Shaping a nanobody against a Lactobacillaceae receiver domain

The target was a cyclic-phosphate processing receiver domain-containing protein from Lactobacillaceae.

Its sequence, possibly a single domain of the protein: MKLFLDDLRNVPEGWELVNTVPELEEVFLKHKDQVTHISLDNSLGWNTPQGKTFVDDFIEHQWDVENIWLHSSDFMAVDYMKEQLDIARRGGVISENIKVQIKNYPEDYK

The starting nanobody, numbered sequentially along the chain: QVQLVESGGGLVQAEGSLRLSCLVSGDSFSNYLLGWYRQAPGKQREFVARIFKERNIKYADSVRGRFTISKDNSKKTLYLQMGSLQPEDTAVYYCRLVSYGDYWGQGTQVTVSS

Every structure and change in binding described here was predicted, and none was measured.

We began with L33T, in the nanobody's CDR1, and it scored level with the starting design. The model could not place the binder reliably with either leucine or the smaller, polar threonine, so we had no contacts to compare.

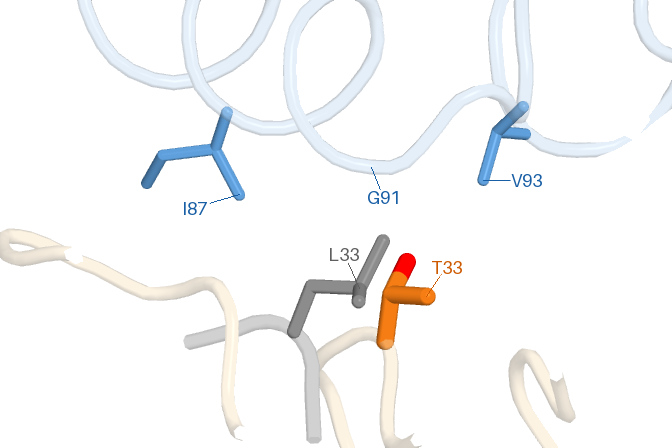
L33T near target Ile87, Gly91 and Val93, with the old side chain in gray, the new one in orange and target residues in blue. Each close-up shows one of several predicted models, with close polar atoms joined by dashes; the description keeps to bonds found in a majority of the models.

S99D, in CDR3, was computed to be unfavorable. It put a negative charge in place of a small hydroxyl group, but neither version settled on the target, and the cause remained unclear.

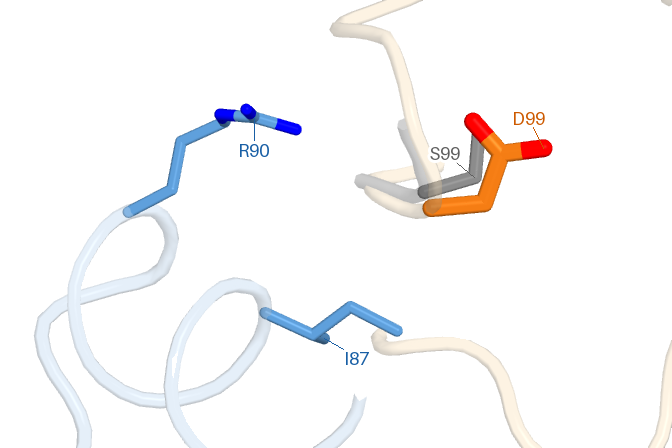
S99D with target Ile87 and Arg90.

Next door, Y100F was predicted to be harmless. Removing the tyrosine's hydroxyl left the binding position as uncertain as before.

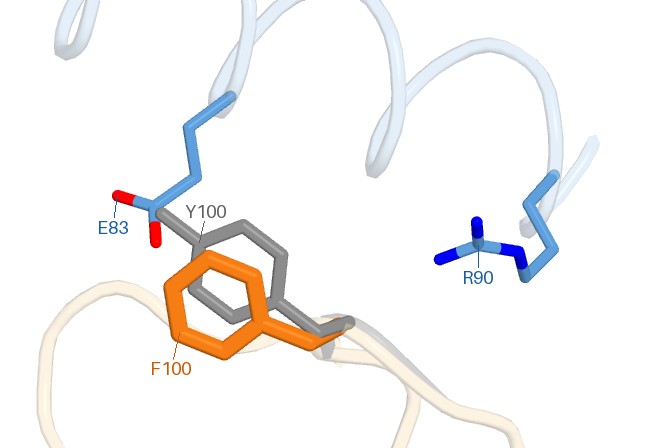
Y100F with target Glu83 and Arg90.

In CDR2, R55Q made no real difference to the prediction. Trading a positive charge for a neutral amide again gave no trustworthy complex, and the starting design remained the current lead.

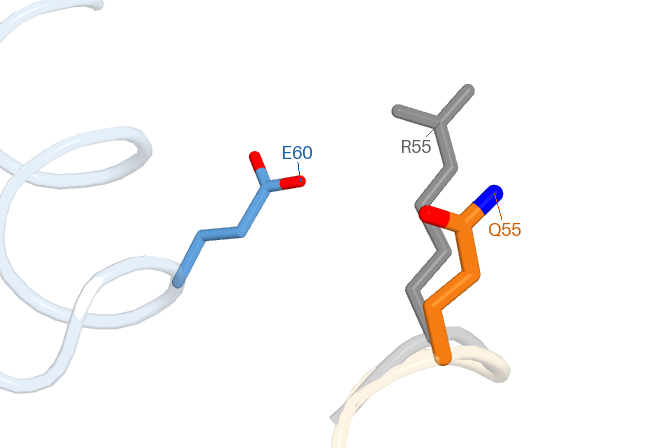
R55Q with target Glu60.

The double mutant N31R+V98L was more likely to bind, by the model, and became the current lead. Now we had an interface to look at. In CDR1, the binder's Arg31 formed a salt bridge with target Glu83 and a backbone hydrogen bond to target Gln84. In CDR3, Leu98 rested against target Arg90, whose long hydrocarbon stem offers a reasonable surface for a leucine. Both swaps made chemical sense, but they arrived together, so neither could claim the gain alone.

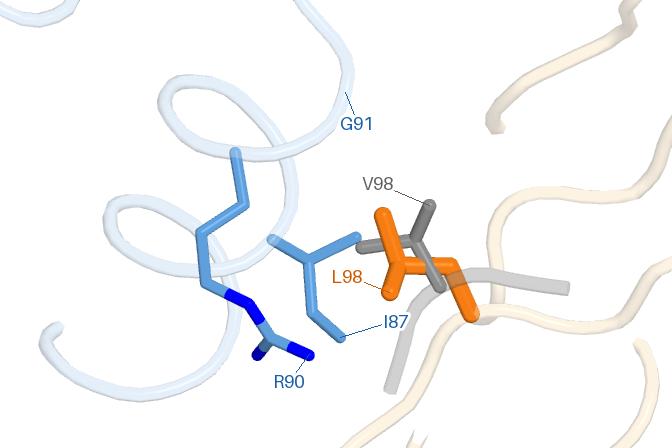
The V98L swap of N31R+V98L, with target Ile87, Arg90 and Gly91.

We then came back to L33T on this new background, where it was predicted to be very harmful. The binder's Leu33 had lain against target Gly91, and with threonine the model lost its clear placement of the nanobody. Glycine leaves the helix backbone exposed, and a short, polar side chain probably could not cover it as leucine did. Notice that the same swap had looked neutral when there was no defined interface to lose.

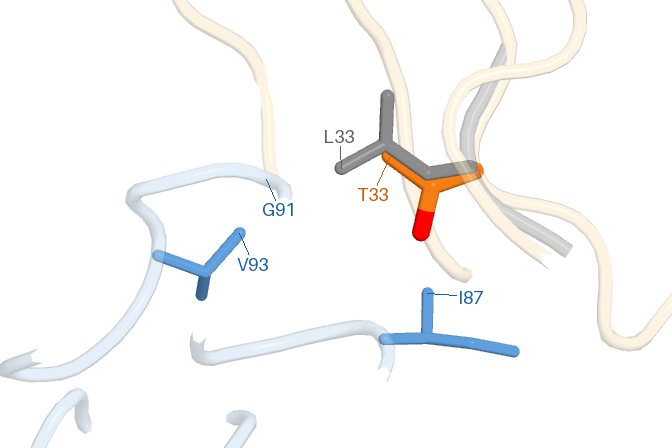
L33T laid onto the earlier design's pose, with target Ile87, Gly91 and Val93.

F52L, in CDR2, scored below the current lead. The binder's Phe52 had nestled against Ile59, Ile87 and Ala88, a hydrophobic patch on the target's helices. Leucine only grazed target Ile59 and Val93. It was still greasy, but apparently lacked the breadth to span the patch.

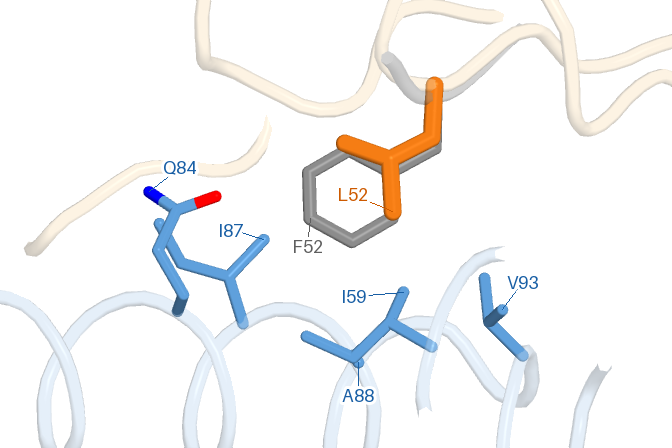
F52L with target Ile59, Gln84, Ile87, Ala88 and Val93.

With N56V, also in CDR2, the nanobody was predicted to bind more tightly, and this mutant took over as the current lead. Asn56 had leaned on target Val93, whereas Val56 lay against target Glu60 and Gln62. The binder's Lys53 also gained contact with target Ile59. Valine can sit on the carbon portions of polar side chains, and the new contact nearby suggested that the loop had seated itself better.

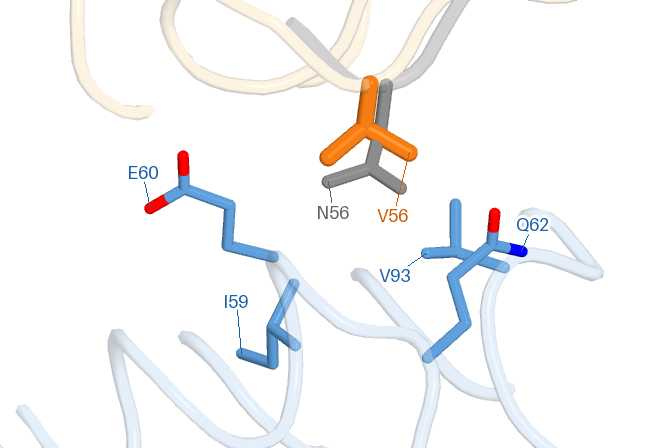
N56V with target Ile59, Glu60, Gln62 and Val93.

G101Y, in CDR3, scored about even with the current lead and was not kept. Despite its large ring, tyrosine only brushed target Arg90, just as glycine had. Meanwhile the binder's Tyr100 stopped resting on target Glu83. The added bulk found no new surface to cover.

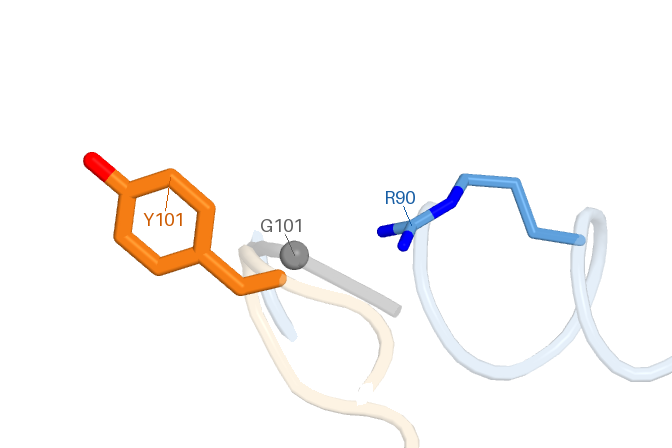
G101Y with target Arg90.

R31L was computed to be neutral. The binder gave up its salt bridge with target Glu83 but kept the backbone hydrogen bond to target Gln84. That suggested the charge pair mattered less than it appeared to, perhaps because water competes well for exposed charges. With nothing gained, Arg31 stayed.

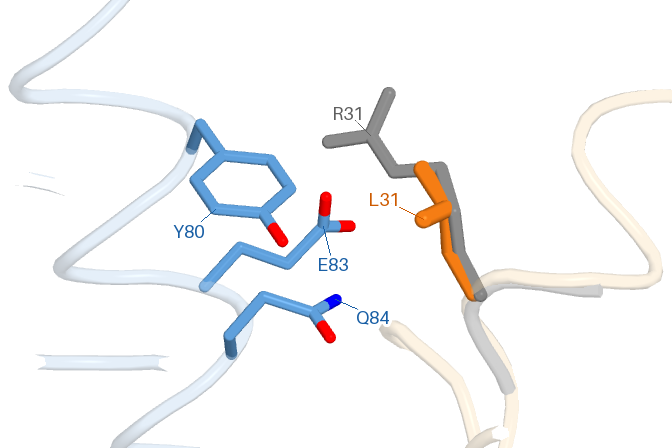
R31L with target Tyr80, Glu83 and Gln84.

The pair K53T+V56K scored far below the current lead. The binder's Lys53 had been busy, forming a salt bridge with target Asp56, lying along Ile59 and hydrogen bonding to Gln84. Its Val56 had covered target Glu60 and Gln62. After both swaps, the model no longer found a dependable complex. Threonine lacks lysine's reach and charge, and a new lysine at 56 did not rescue the design, though we could not divide the blame.

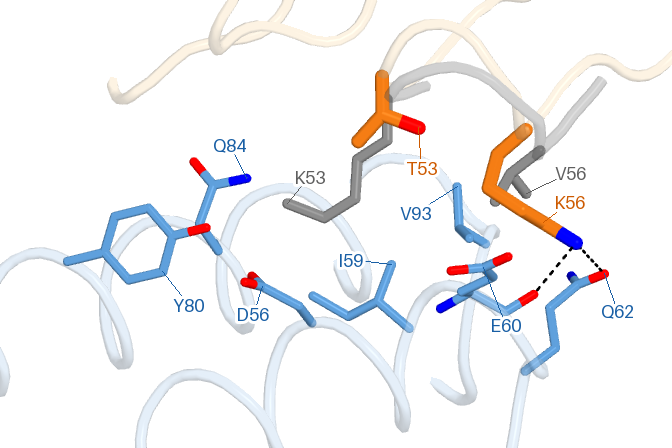
K53T+V56K with target Asp56, Ile59, Glu60, Gln62, Tyr80, Gln84 and Val93.

The L33F mutant was predicted to bind much more weakly. Phenylalanine kept leucine's contact with target Gly91 and even reached Val93. But over in CDR2, Lys53 came away from target Ile59, and Val56 from target Gln62. The larger ring may have propped that loop away from the surface. Taken with the threonine result, this pointed to a site that needed a close fit in size and shape.

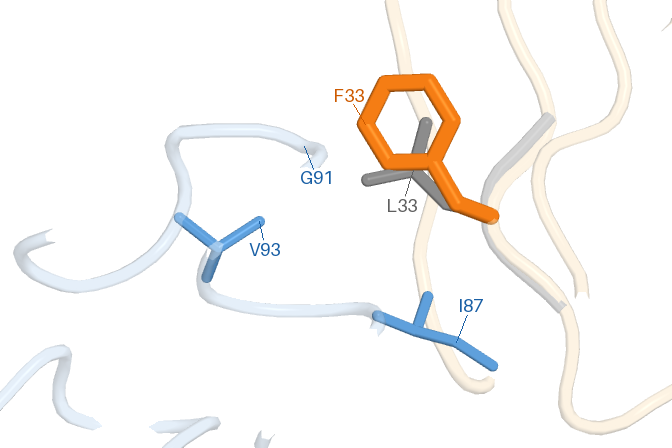
L33F with target Ile87, Gly91 and Val93.

R50I+L98F was computed to be unfavorable. In CDR2, Arg50 had only skimmed target Gly91, Gly92 and Val93, and isoleucine kept just a light touch on Gly91 and Val93. Phe98 added target Gly91 to the Arg90 contact that leucine had made. The binder's Leu33 also reached target Ile87, and its Lys58 hydrogen bonded to the backbone of target Gly92. Yet once again Lys53 lost target Ile59 and Val56 lost target Gln62. Either swap could have tipped the binder toward one side of the site at the other's expense.

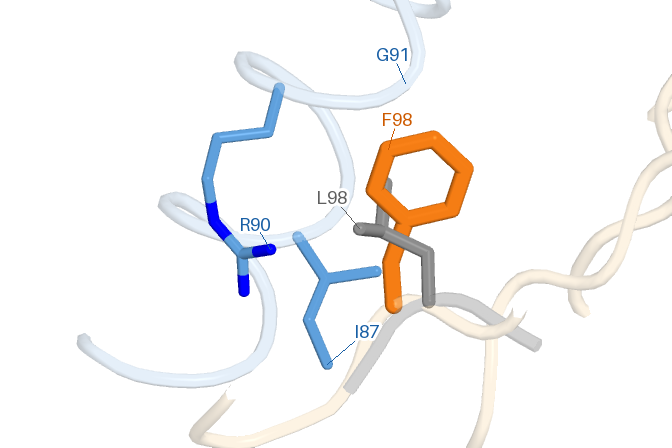
The L98F swap of R50I+L98F, with target Ile87, Arg90 and Gly91.

For Y32D+Y100F, the predicted binding hardly moved, and the current lead stood. In CDR1, Tyr32 had made glancing contact with target Glu83 and Ile87, while aspartate made no lasting contact. Tyr100 had lain against target Glu83 and hydrogen bonded to it, while phenylalanine, lacking the hydroxyl, merely brushed target Arg90. Neither tyrosine seemed essential, although opposing effects could have cancelled.

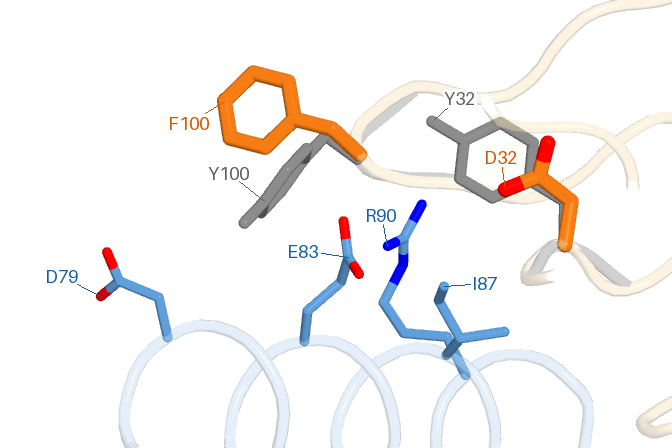
Y32D+Y100F with target Asp79, Glu83, Ile87 and Arg90.

F52I made the nanobody less likely to bind, by the model. In the current lead, Phe52 covered target Ile59, Ile87, Ala88 and Val93, and isoleucine held on to Val93 alone. As with leucine, a branched aliphatic chain seemed a poor substitute for the broad, flat ring.

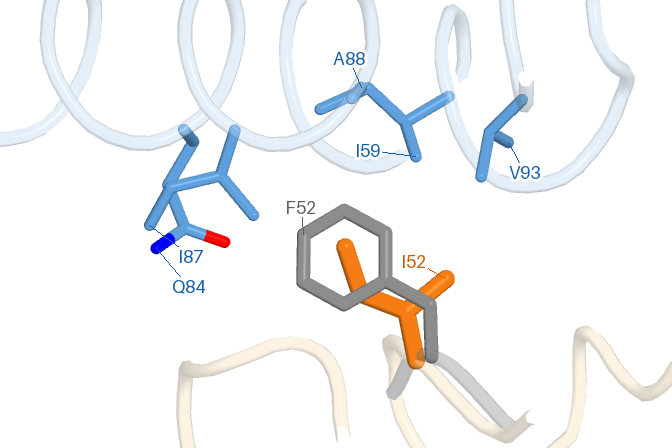
F52I with target Ile59, Gln84, Ile87, Ala88 and Val93.

S99I was predicted to be strongly harmful. The backbone hydrogen bond from the binder's residue 99 to target Arg90 survived, and Leu33 even gained contact with target Ile87, so the contacts did not explain the drop. Since aspartate had also fared poorly here, one guess was that CDR3 needed a small, uncharged residue to hold its shape.

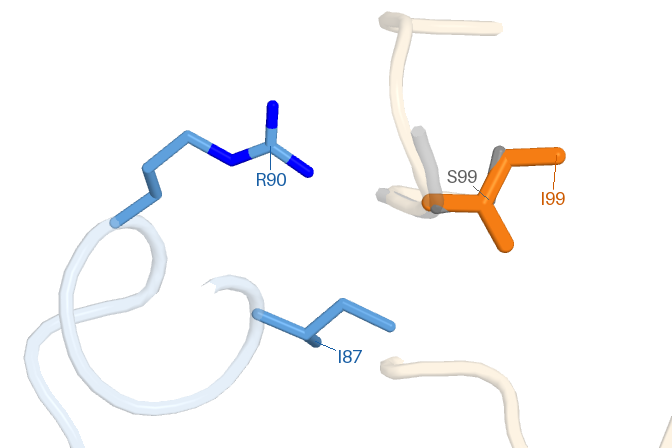
S99I with target Ile87 and Arg90.

The K53N mutant was predicted to bind more weakly. Asparagine barely reached target Gln84, giving up lysine's hydrogen bond there, its salt bridge with target Asp56 and its contact with Ile59. The binder's Arg55 settled against target Glu60, but that did not make up the loss. Here Lys53 was changed on its own, and the result suggested that its long stem and charged tip suited this partly greasy, partly acidic spot.

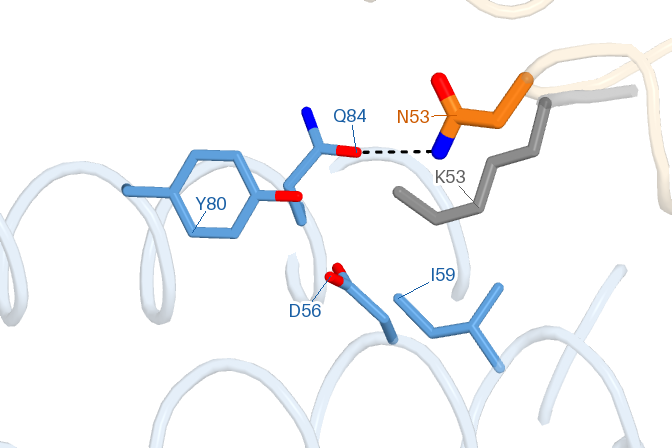
K53N with target Asp56, Ile59, Tyr80 and Gln84.

R31F+V56N was computed to be highly unfavorable. Phe31 kept the backbone hydrogen bond to target Gln84 but lost the salt bridge with Glu83. Back as asparagine, the binder's residue 56 traded firm contact with target Glu60 and Gln62 for faint touches on those residues and on Ile59 and Val93. Lys53 also slipped off target Ile59. Leucine had shown that the salt bridge could be spared, so undoing N56V probably contributed, though the bulky ring at 31 may have added a cost of its own.

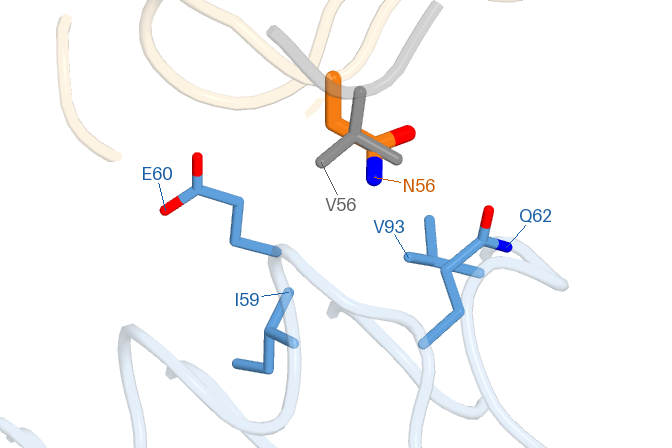
The V56N swap of R31F+V56N, with target Ile59, Glu60, Gln62 and Val93.

Y32A scored above the current lead and replaced it. Tyrosine had only grazed target Glu83 and Ile87, and alanine had no persistent contact at all. The new contact came elsewhere, as the binder's Phe52 met target Gln84. Removing a bulky, little-used ring may have let its neighbors settle closer. Aspartate had removed that ring too, without a gain, but it had brought a negative charge and come paired with Y100F.

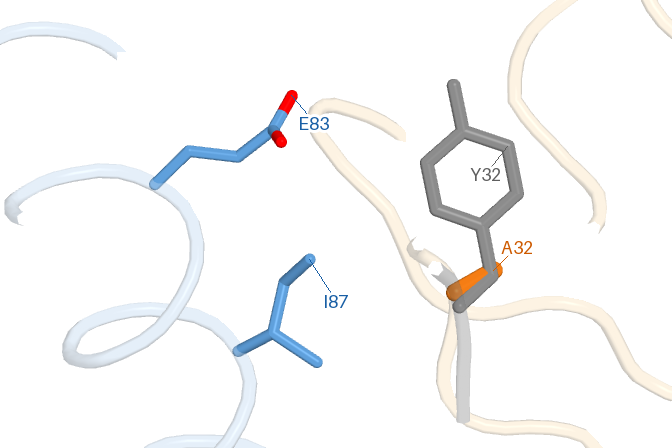
Y32A with target Glu83 and Ile87.

That left N31R+Y32A+N56V+V98L as the best design overall. It scored far above the starting nanobody, though the model was only moderately confident of its interface.

Its sequence: QVQLVESGGGLVQAEGSLRLSCLVSGDSFSRALLGWYRQAPGKQREFVARIFKERVIKYADSVRGRFTISKDNSKKTLYLQMGSLQPEDTAVYYCRLLSYGDYWGQGTQVTVSS

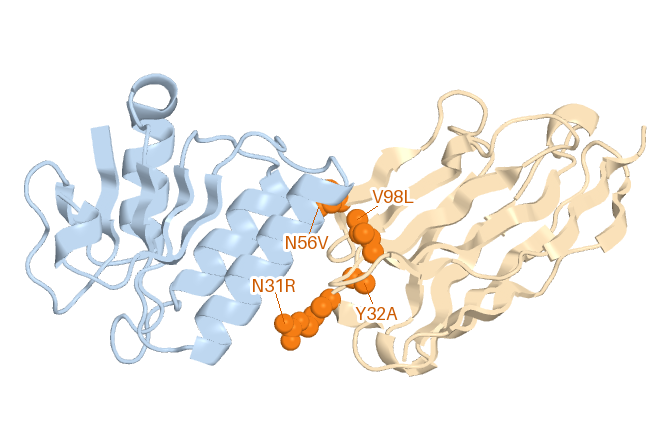
The whole final complex, with the target in pale blue, the binder in pale orange and the side chains that differ from the start as orange spheres.

So what did this target want from a binder? The predictions favored an interface centered on CDR2. They called for an aromatic ring at binder position 52, spread over target Ile59, Gln84, Ile87 and Ala88. Beside it they favored a long, positive side chain, Lys53, which lay along target Ile59, paired with Asp56 and hydrogen bonded to Tyr80 and Gln84. A compact hydrophobic residue, Val56, suited target Glu60 and Gln62. The binder's Arg55 also formed a salt bridge with target Glu60, though its value was never tested in a well-defined complex.

Around that core, the predictions favored leucine at binder position 33 over target Gly91, a small alanine at 32, and serine at 99, with its backbone hydrogen bond to target Arg90. Leu98 fitted against that same arginine, but was never varied alone. Position 31 accepted arginine or leucine, both keeping the backbone hydrogen bond to target Gln84, while positions 100 and 101 offered no gain from the swaps tried.

The things to avoid, by the model, were threonine or phenylalanine at 33, a branched aliphatic chain at 52, a short neutral one at 53, and aspartate or isoleucine at 99. Above all, the predictions did not reward extra contacts near target Gly91 when these came at the cost of CDR2's hold on target Ile59 and Gln62.